# Mutating a helical minibinder against a MerR family regulator

The target was a MerR family transcriptional regulator from Actinomycetes, possibly just one domain of it: MRIGELSRATGTSTRSLRYYEDQGLLSSHRRPNGYREYGEEAVRQVAFIQDLYRAGLPSQIIRDILPCTAPTPPAGQCTQLLERVRQIRDELARQEQQIAQRREMLDRYLTGTTTPAGLSSQPHCSVERDCKKNNGLTSSPP

The starting design was a 66-residue minibinder: SRWSREEKLDKAMQLMVIFEQRGDDLMFEFAARLYERVRRGEDDGDEDGEADDDAIAFLRRIAAAA

Computed backbone of the complex, before any changes:
């Protein structure tokens, strides 16, 4: 299919599809007339590329993993690469849980269930920031 | 600069995917222009790419707020 057909099939702009190709993530075949054509797997490949970018994976890792999703994956490092992706997923799940806990704690403070010392009507002096306005910025880099 | 050129490209690409799928054409355009500037290696005369760092941080804030 041509790039316009791939764009419609994926809901992805031709601009983004060209960026994926520039990154070596998406491949096309050139016809004798110079037009780019994409194979049948391109729709699935685009969706997968987008999923991995949303998850925060760098282009190099995505590029290495994509061949492992083919019907005939290359021999070698696919098990290790997929294990790295699993570890990234698990770390993201831990971070999500921590962020949720922090949000819930702040919600309790804002509803008055718990009042941190800094929210009382008797403010305590924060030593470094409140007591010094200008740090004499003129530090030179090394 | 806070991030390498490759890291900036990866962050810009992530933001483009996020904003495009949300239908946020304005923020998608901003992220795409950032990607193109970094890809071409065009520093805008800013010291050590700090403008690119600030743009990425801004776009990540917008993405997180939705």
């Amino acid at each position: 299919m041509r790039i316009g057909e791939l764009s419609r099939a994926t809901g992805t702009s031709t601009r983004s599809l060209r960026y994926y190709e520039d990154q070596g993530l998406l491949s096309s075949h050139r016809r004798p007339n110079g037009y780019r054509e994409y194979g049948e797997e391109a729709v699935r490949q685009v969706a997968f590329i987008q999923d991995l970018y949303r998850a925060g994976l760098p282009s190099q890792i995505i590029r290495d993993i994509l061949p492992c999703t083919a019907p005939t994956p290359p021999a070698g490092q696919c098990t290790q690469l997929l294990e790295r992706v699993r570890q990234i997923r698990d770390e993201l799940a831990r971070q999500e849980q921590q962020i949720a806990q922090r949000r819930e704690m702040l919600d309790r403070y804002l509803t008055g269930t718990t009042t941190p010392a800094g929210l009382s009507s008797q403010p305590h002096c924060s030593v470094e920031r409140d007591c010094k306005k200008n740090n004499g910025l003129t530090s030179s880099p090394p | 600069s806070r991030w390498s050129r490759e890291e900036k490209l990866d962050k810009a690409m992530q933001l483009m995917v996020i904003f495009e799928q949300r239908g946020d054409d304005l923020m998608f355009e901003f992220a795409a222009r950032l990607y193109e500037r970094v890809r071409r290696g065009e520093d805008d005369g800013d010291e050590d790419g700090e403008a690119d760092d600030d743009a990425i941080a801004f776009l990540r804030r917008i993405a997180a707020a939705a």

The site centred on the target's tyrosines Y19, Y20 and Y53, which were covered by M13, M16 and V17 of binder helix 1. Around them, binder D10 met the target's P58 and S59, binder E20 met T12, S13 and S16, and binder Q14 and Q21 reached R54. From helix 2, binder E29 and E36 paired with target R15, while binder Y35 lay against target Y19.

All structures and outcomes here were predicted by a model, and none has been tested experimentally.

## Target R15 and the tyrosine patch

The first mutant combined E29R with G49N and was predicted to bind far more weakly than the starting design. Binder E29 had formed a salt bridge with target R15, whereas G49, in helix 3, had no consistent partner. The mutant could not be placed reliably on the target, so its contacts were unknown. Repulsion between arginines was a plausible cause, although G49N may have contributed.

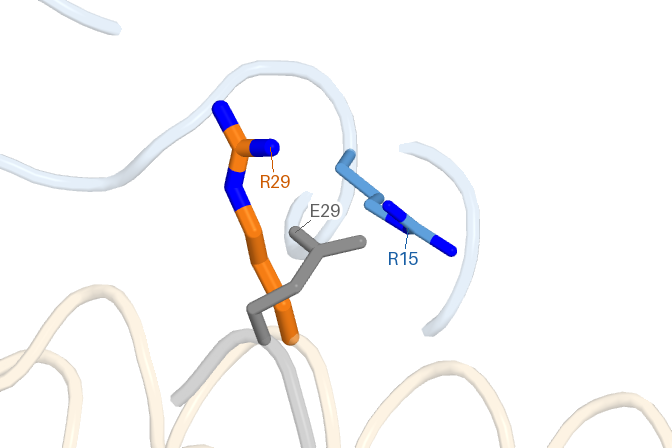
E29R beside target R15, with the old side chain in gray, the new one in orange and the target in blue. The close-ups each come from a single predicted structure, whose polar contacts are dashed; the text counts only contacts that most of the models share.

Pairing M13L with E29R also greatly reduced predicted binding. Binder M13 had nestled among target Y19, Y20 and Y53, where a shorter, branched leucine might fit differently. Again no dependable binding mode emerged. The shared charge reversal was the natural suspect, which left the effect of leucine unresolved.

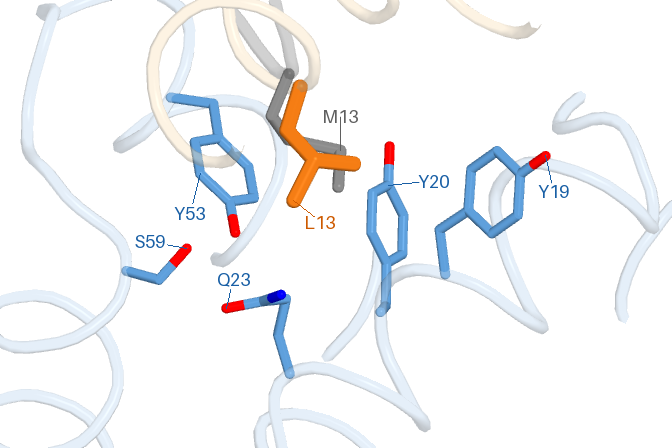
M13L with target Y19, Y20, Q23, Y53 and S59.

## Along helix 1

With L9D and I18D, predicted binding was essentially unchanged. Binder L9 had lacked a regular contact, and the aspartate replacing it hydrogen-bonded to target Q23. Position 18 only grazed target R54 before and after, so the added charge produced no salt bridge. Binder Q14 also moved from the backbone of target R54 to that of G56 and L57. These new polar contacts brought no net benefit, and the starting sequence remained the working design.

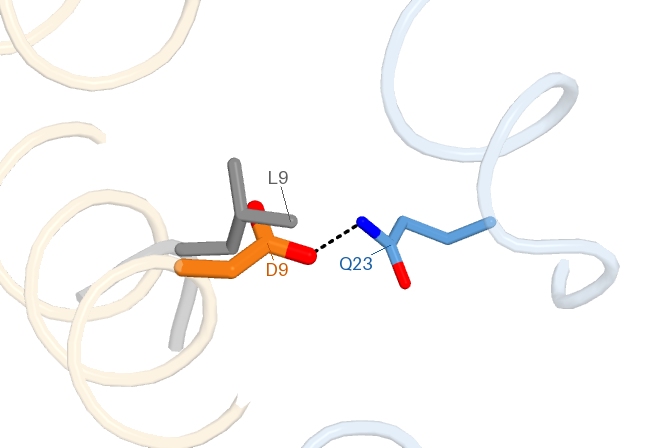
L9D beside target Q23.

L9M with E20I was predicted to diminish binding sharply. Binder L9 had no steady role at the interface, but E20 had rested against target T12 and hydrogen-bonded to S13, its backbone and S16. A carboxylate suits such a cluster of hydroxyl and backbone donors, and an isoleucine side chain cannot accept their hydrogen bonds. That probably explained the loss, though the mutant's placement was too uncertain to inspect.

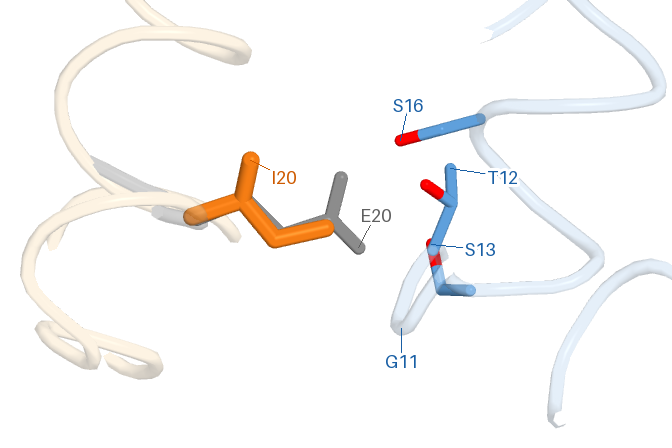
E20I overlaid on the earlier design's pose, with target G11, T12, S13 and S16.

The mutant carrying Q14P and V17F was predicted to bind much more weakly. Proline lay against target Y53 but lost the glutamine's hydrogen bond to the R54 backbone. Phenylalanine kept the valine's contacts with target Q50, Y53 and R54 but lost Y20. Binder D10 also left target P58 and S59 for a salt bridge with R63. Either a helix distorted by proline or an oversized ring could have shifted the binder in this way.

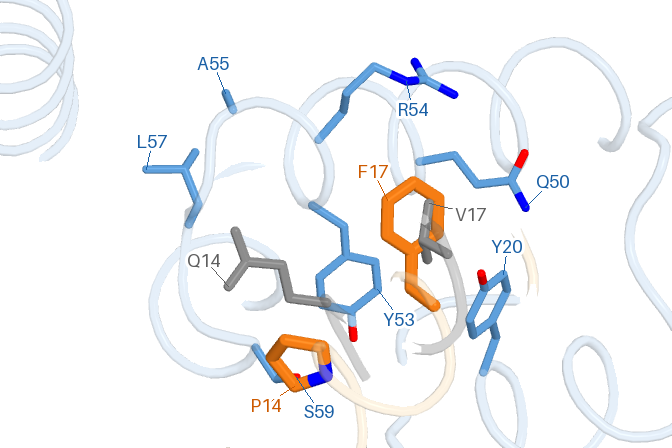
V17F and Q14P with target residues including Y20, Q50, Y53 and R54.

## Charged residues around the rim

R39K together with A55L was predicted to boost binding. Binder R39, in helix 2, had only brushed target D22, whereas lysine formed a salt bridge with it. Since the charge was the same, lysine may simply have offered a better reach. Position 55, in helix 3, had no stable target contact in either form, but leucine could have helped the binder's own packing. Binder Q21 lost its hydrogen bond to target Q50. Both mutations entered the working design, with their contributions unseparated.

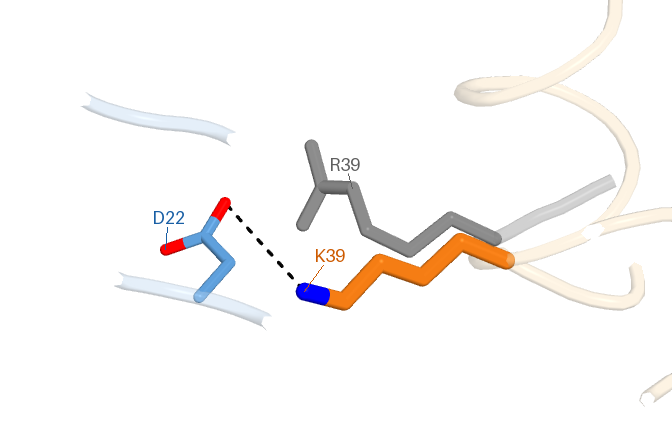
R39K beside target D22.

On that background, E20L plus E36Q reduced predicted binding severely. Leucine removed the carboxylate that had engaged target S13 and S16. Binder E36 had formed a salt bridge with target R15 while touching and hydrogen-bonding to Y19, and glutamine could offer hydrogen bonds but no charge. No trustworthy complex was obtained. The result echoed the E20I mutant, although either lost acid could have mattered here.

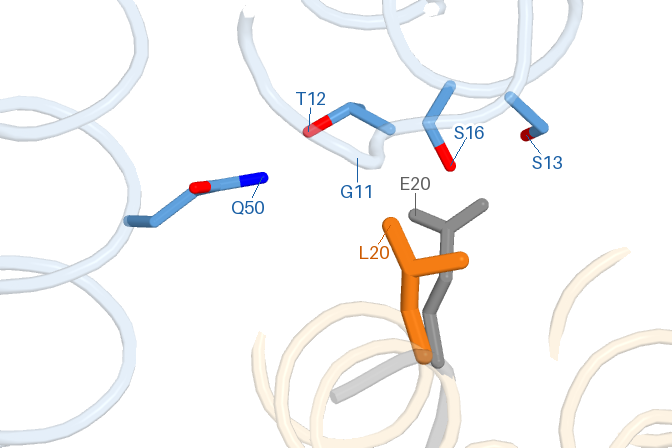
E20L superimposed on the earlier design's pose, with target residues including T12, S13 and S16.

Next came I18A and E29K, which were predicted to diminish binding greatly. Alanine gave up a marginal contact with target R54, and lysine merely skirted target R15 where glutamate had formed a salt bridge. New contacts from binder D10 to target S59 and from binder Q14 to target G56 did not compensate. Taken with the E29R mutants, this suggested that a positive charge was poorly tolerated opposite R15.

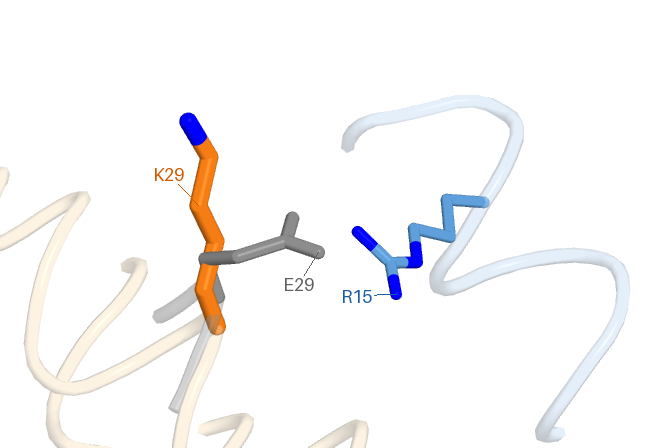
E29K beside target R15.

Predicted binding also fell steeply with D10K and F28N. Binder D10 had sat against target P58 and hydrogen-bonded to the side chain and backbone of S59, a job ill suited to a long, positive lysine. Binder F28 had leaned on target R15, and asparagine would offer it much less surface. The model found no convincing arrangement, and either mutation could have been responsible.

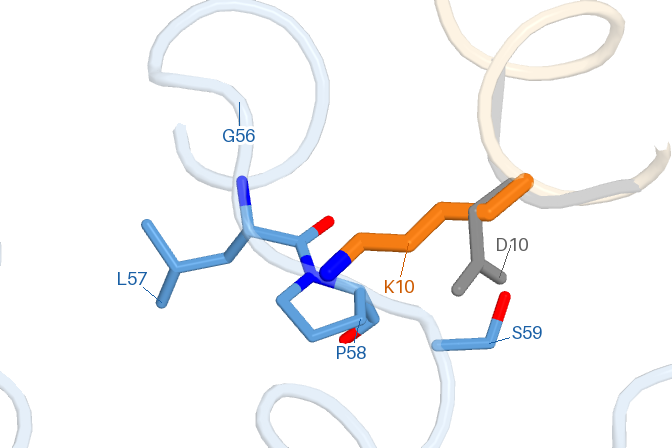
D10K laid over the earlier design's pose, with target G56, L57, P58 and S59.

A mutant with E36A and K39Q was predicted to bind more weakly, though the drop was less severe. Alanine lost the salt bridge to target R15 and the hydrogen bond to Y19, which it now scarcely reached. Glutamine kept only a faint contact with target D22. Binder A32 settled against target R15, but this apparently could not replace the charge pairs along helix 2.

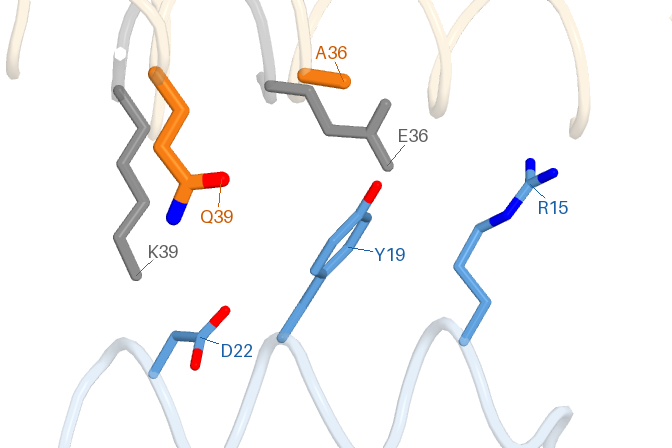
E36A and K39Q with target R15, Y19 and D22.

## The start of helix 1 and positions behind the interface

Predicted binding was improved by E6Q with A57E. Binder E6 had no persistent partner, while glutamine hydrogen-bonded to target Q23. An amide can both donate and accept hydrogen bonds, and losing a negative charge may have helped near target D22. Position 57 stayed off the interface, though an indirect contribution remained possible. Packing against target R54 also passed from binder V17 and Q21 to Q14 and I18. The working design took up both mutations.

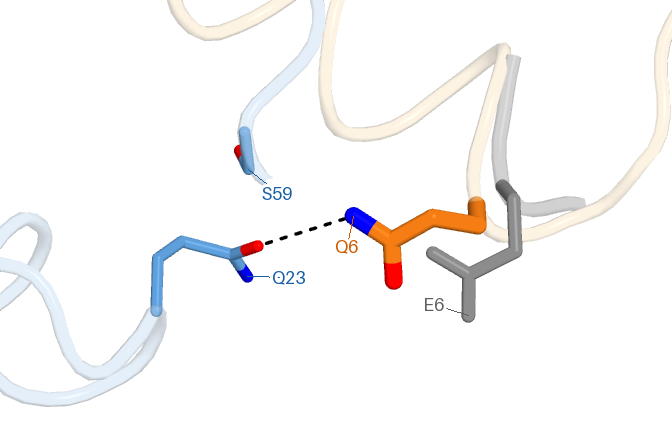
E6Q with target Q23 and S59.

K8M and F30M left predicted binding about where it was. Neither position engaged the target consistently, before or after. Binder Q14 again switched from target R54 to the backbone of G56 and L57, and binder I18 drew away from R54. As with the L9D and I18D mutant, Q14 seemed able to change partners at little cost. Neither mutation was kept.

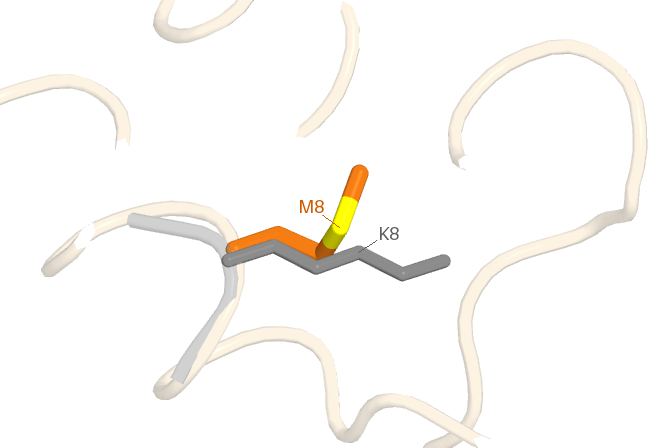
K8M, with no target residue near enough to draw.

When K8M was combined with A51D, predicted binding was greatly reduced. These positions also lacked regular target contacts in either form. Packing on target R54 returned from binder Q14 and I18 to V17 and Q21, and binder A32 met target R15, but such modest shifts did not explain so large a loss.

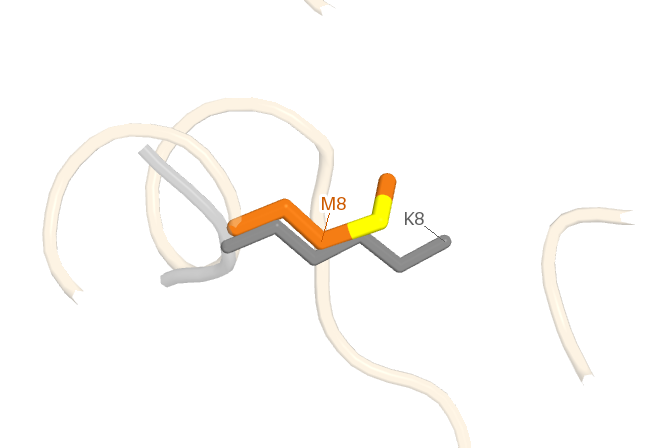
K8M in this mutant, with no target residue within drawing range.

F30M with A51D made no appreciable difference to predicted binding. Neither residue gained a target partner, and the working design stayed as it was. K8M and A51D had thus each been tolerated alongside F30M, so neither was harmful in every setting. Their combination may have disturbed the binder's fold, or F30M may have offset a cost.

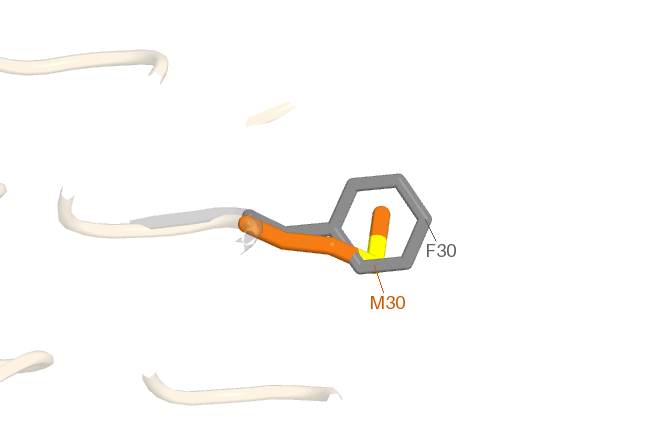
F30M, with no target residue close enough to show.

## Around target Y19, Q23 and S59

M16F with Y35S was predicted to diminish binding substantially. Phenylalanine still lay against target Y19, as methionine had. Serine, however, hardly reached Y19 and lost the hydrogen bond that binder Y35 had made to target Q23. Binder V17 also replaced Q14 and I18 in packing against target R54. Serine was probably too short to stand in for tyrosine, although the added bulk at position 16 could also have hurt.

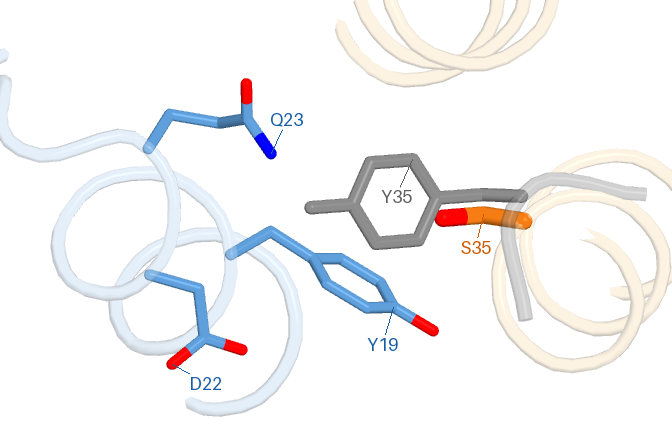
Y35S with target Y19, D22 and Q23.

The Q6E and D10G mutant was predicted to bind far more weakly. The restored glutamate traded the hydrogen bond to target Q23 for a salt bridge with R63. Glycine lost the aspartate's hold on target P58 and S59, leaving only glancing contacts with Y53 and S59, and binder Q14 let go of target R54. As in the Q14P and V17F mutant, a new bridge to R63 accompanied the release of S59, perhaps signalling a displaced helix.

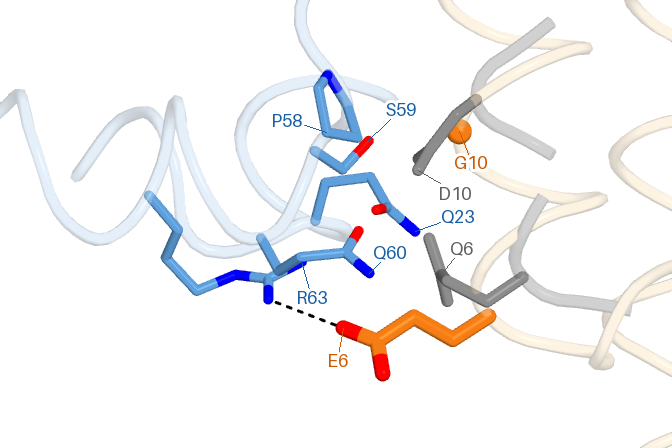
D10G and Q6E with target Q23, P58, S59, Q60 and R63.

Introducing Q21D and Y35K strongly reduced predicted binding. Aspartate turned a hydrogen bond with target R54 into a salt bridge, while binder V17 took over the packing there from Q14 and I18. Lysine still rested on target Y19, but neither it nor binder Q6 hydrogen-bonded to target Q23. A flexible lysine was plausibly a poor substitute for the tyrosine's ring and hydroxyl, though the shorter side chain at position 21 may have carried its own cost.

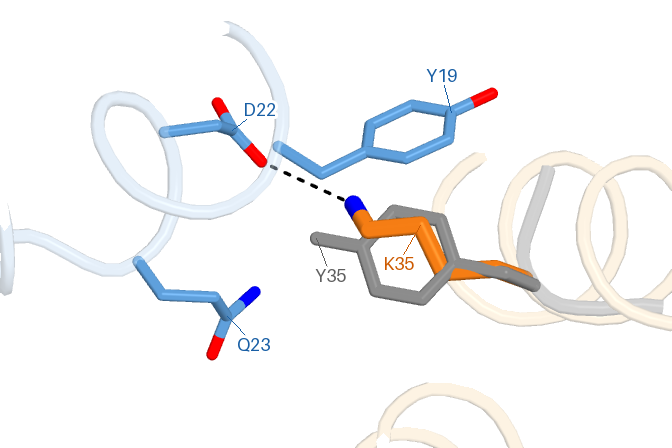
Y35K with target Y19, D22 and Q23.

For D10F with Q14M, the prediction was much weaker binding. Binder D10 had hydrogen-bonded to target S59, and binder Q14 had lain against target Y53 and R54 while bonding to the R54 backbone. The mutant had no reliable docked position. Neither hydrophobic side chain could reproduce those hydrogen bonds, which was a likely reason for the loss.

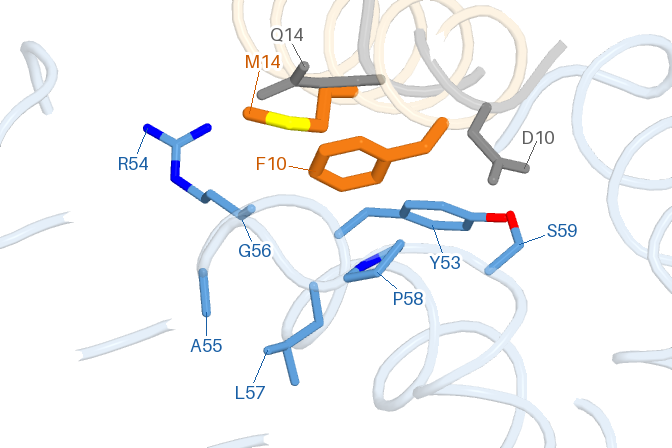
D10F and Q14M with target residues Y53 through S59.

## The whole interface

The best design overall carried E6Q, R39K, A55L and A57E. It was predicted to bind more tightly than the starting design, and its interface was modelled with confidence.

Its sequence was: SRWSRQEKLDKAMQLMVIFEQRGDDLMFEFAARLYERVKRGEDDGDEDGEADDDLIEFLRRIAAAA

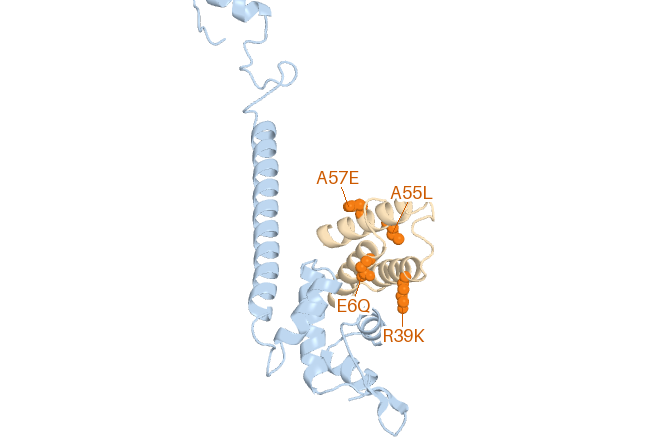
The final complex, with the target in pale blue, the binder in pale orange and the side chains changed from the start as orange spheres.

The predictions favored a hydrophobic centre surrounded by well-matched polar residues, although mutations always came in pairs, so individual preferences were inferred. In the centre, binder M13, M16 and V17 covered the target's tyrosines, and binder Y35 supplied a ring for target Y19 and a hydroxyl for Q23.

Helix 1 did best with acids at D10 and E20, facing target S59 and the S13/S16 pair respectively. Its glutamines supplied further hydrogen bonds, from Q6 to target Q23 and from Q14 and Q21 to target R54. On helix 2, the predictions favored acidic E29 and E36 opposite target R15, and K39 opposite target D22.

In the binder, they argued against a positive charge at 29, hydrophobic residues at 20, replacing D10 or Y35, and neutralizing E36 and K39 together. Q14P with V17F and K8M with A51D were also combinations to avoid. A new salt bridge did not rescue predicted binding when the existing hydrogen bonds to target S59 or Q23 were lost.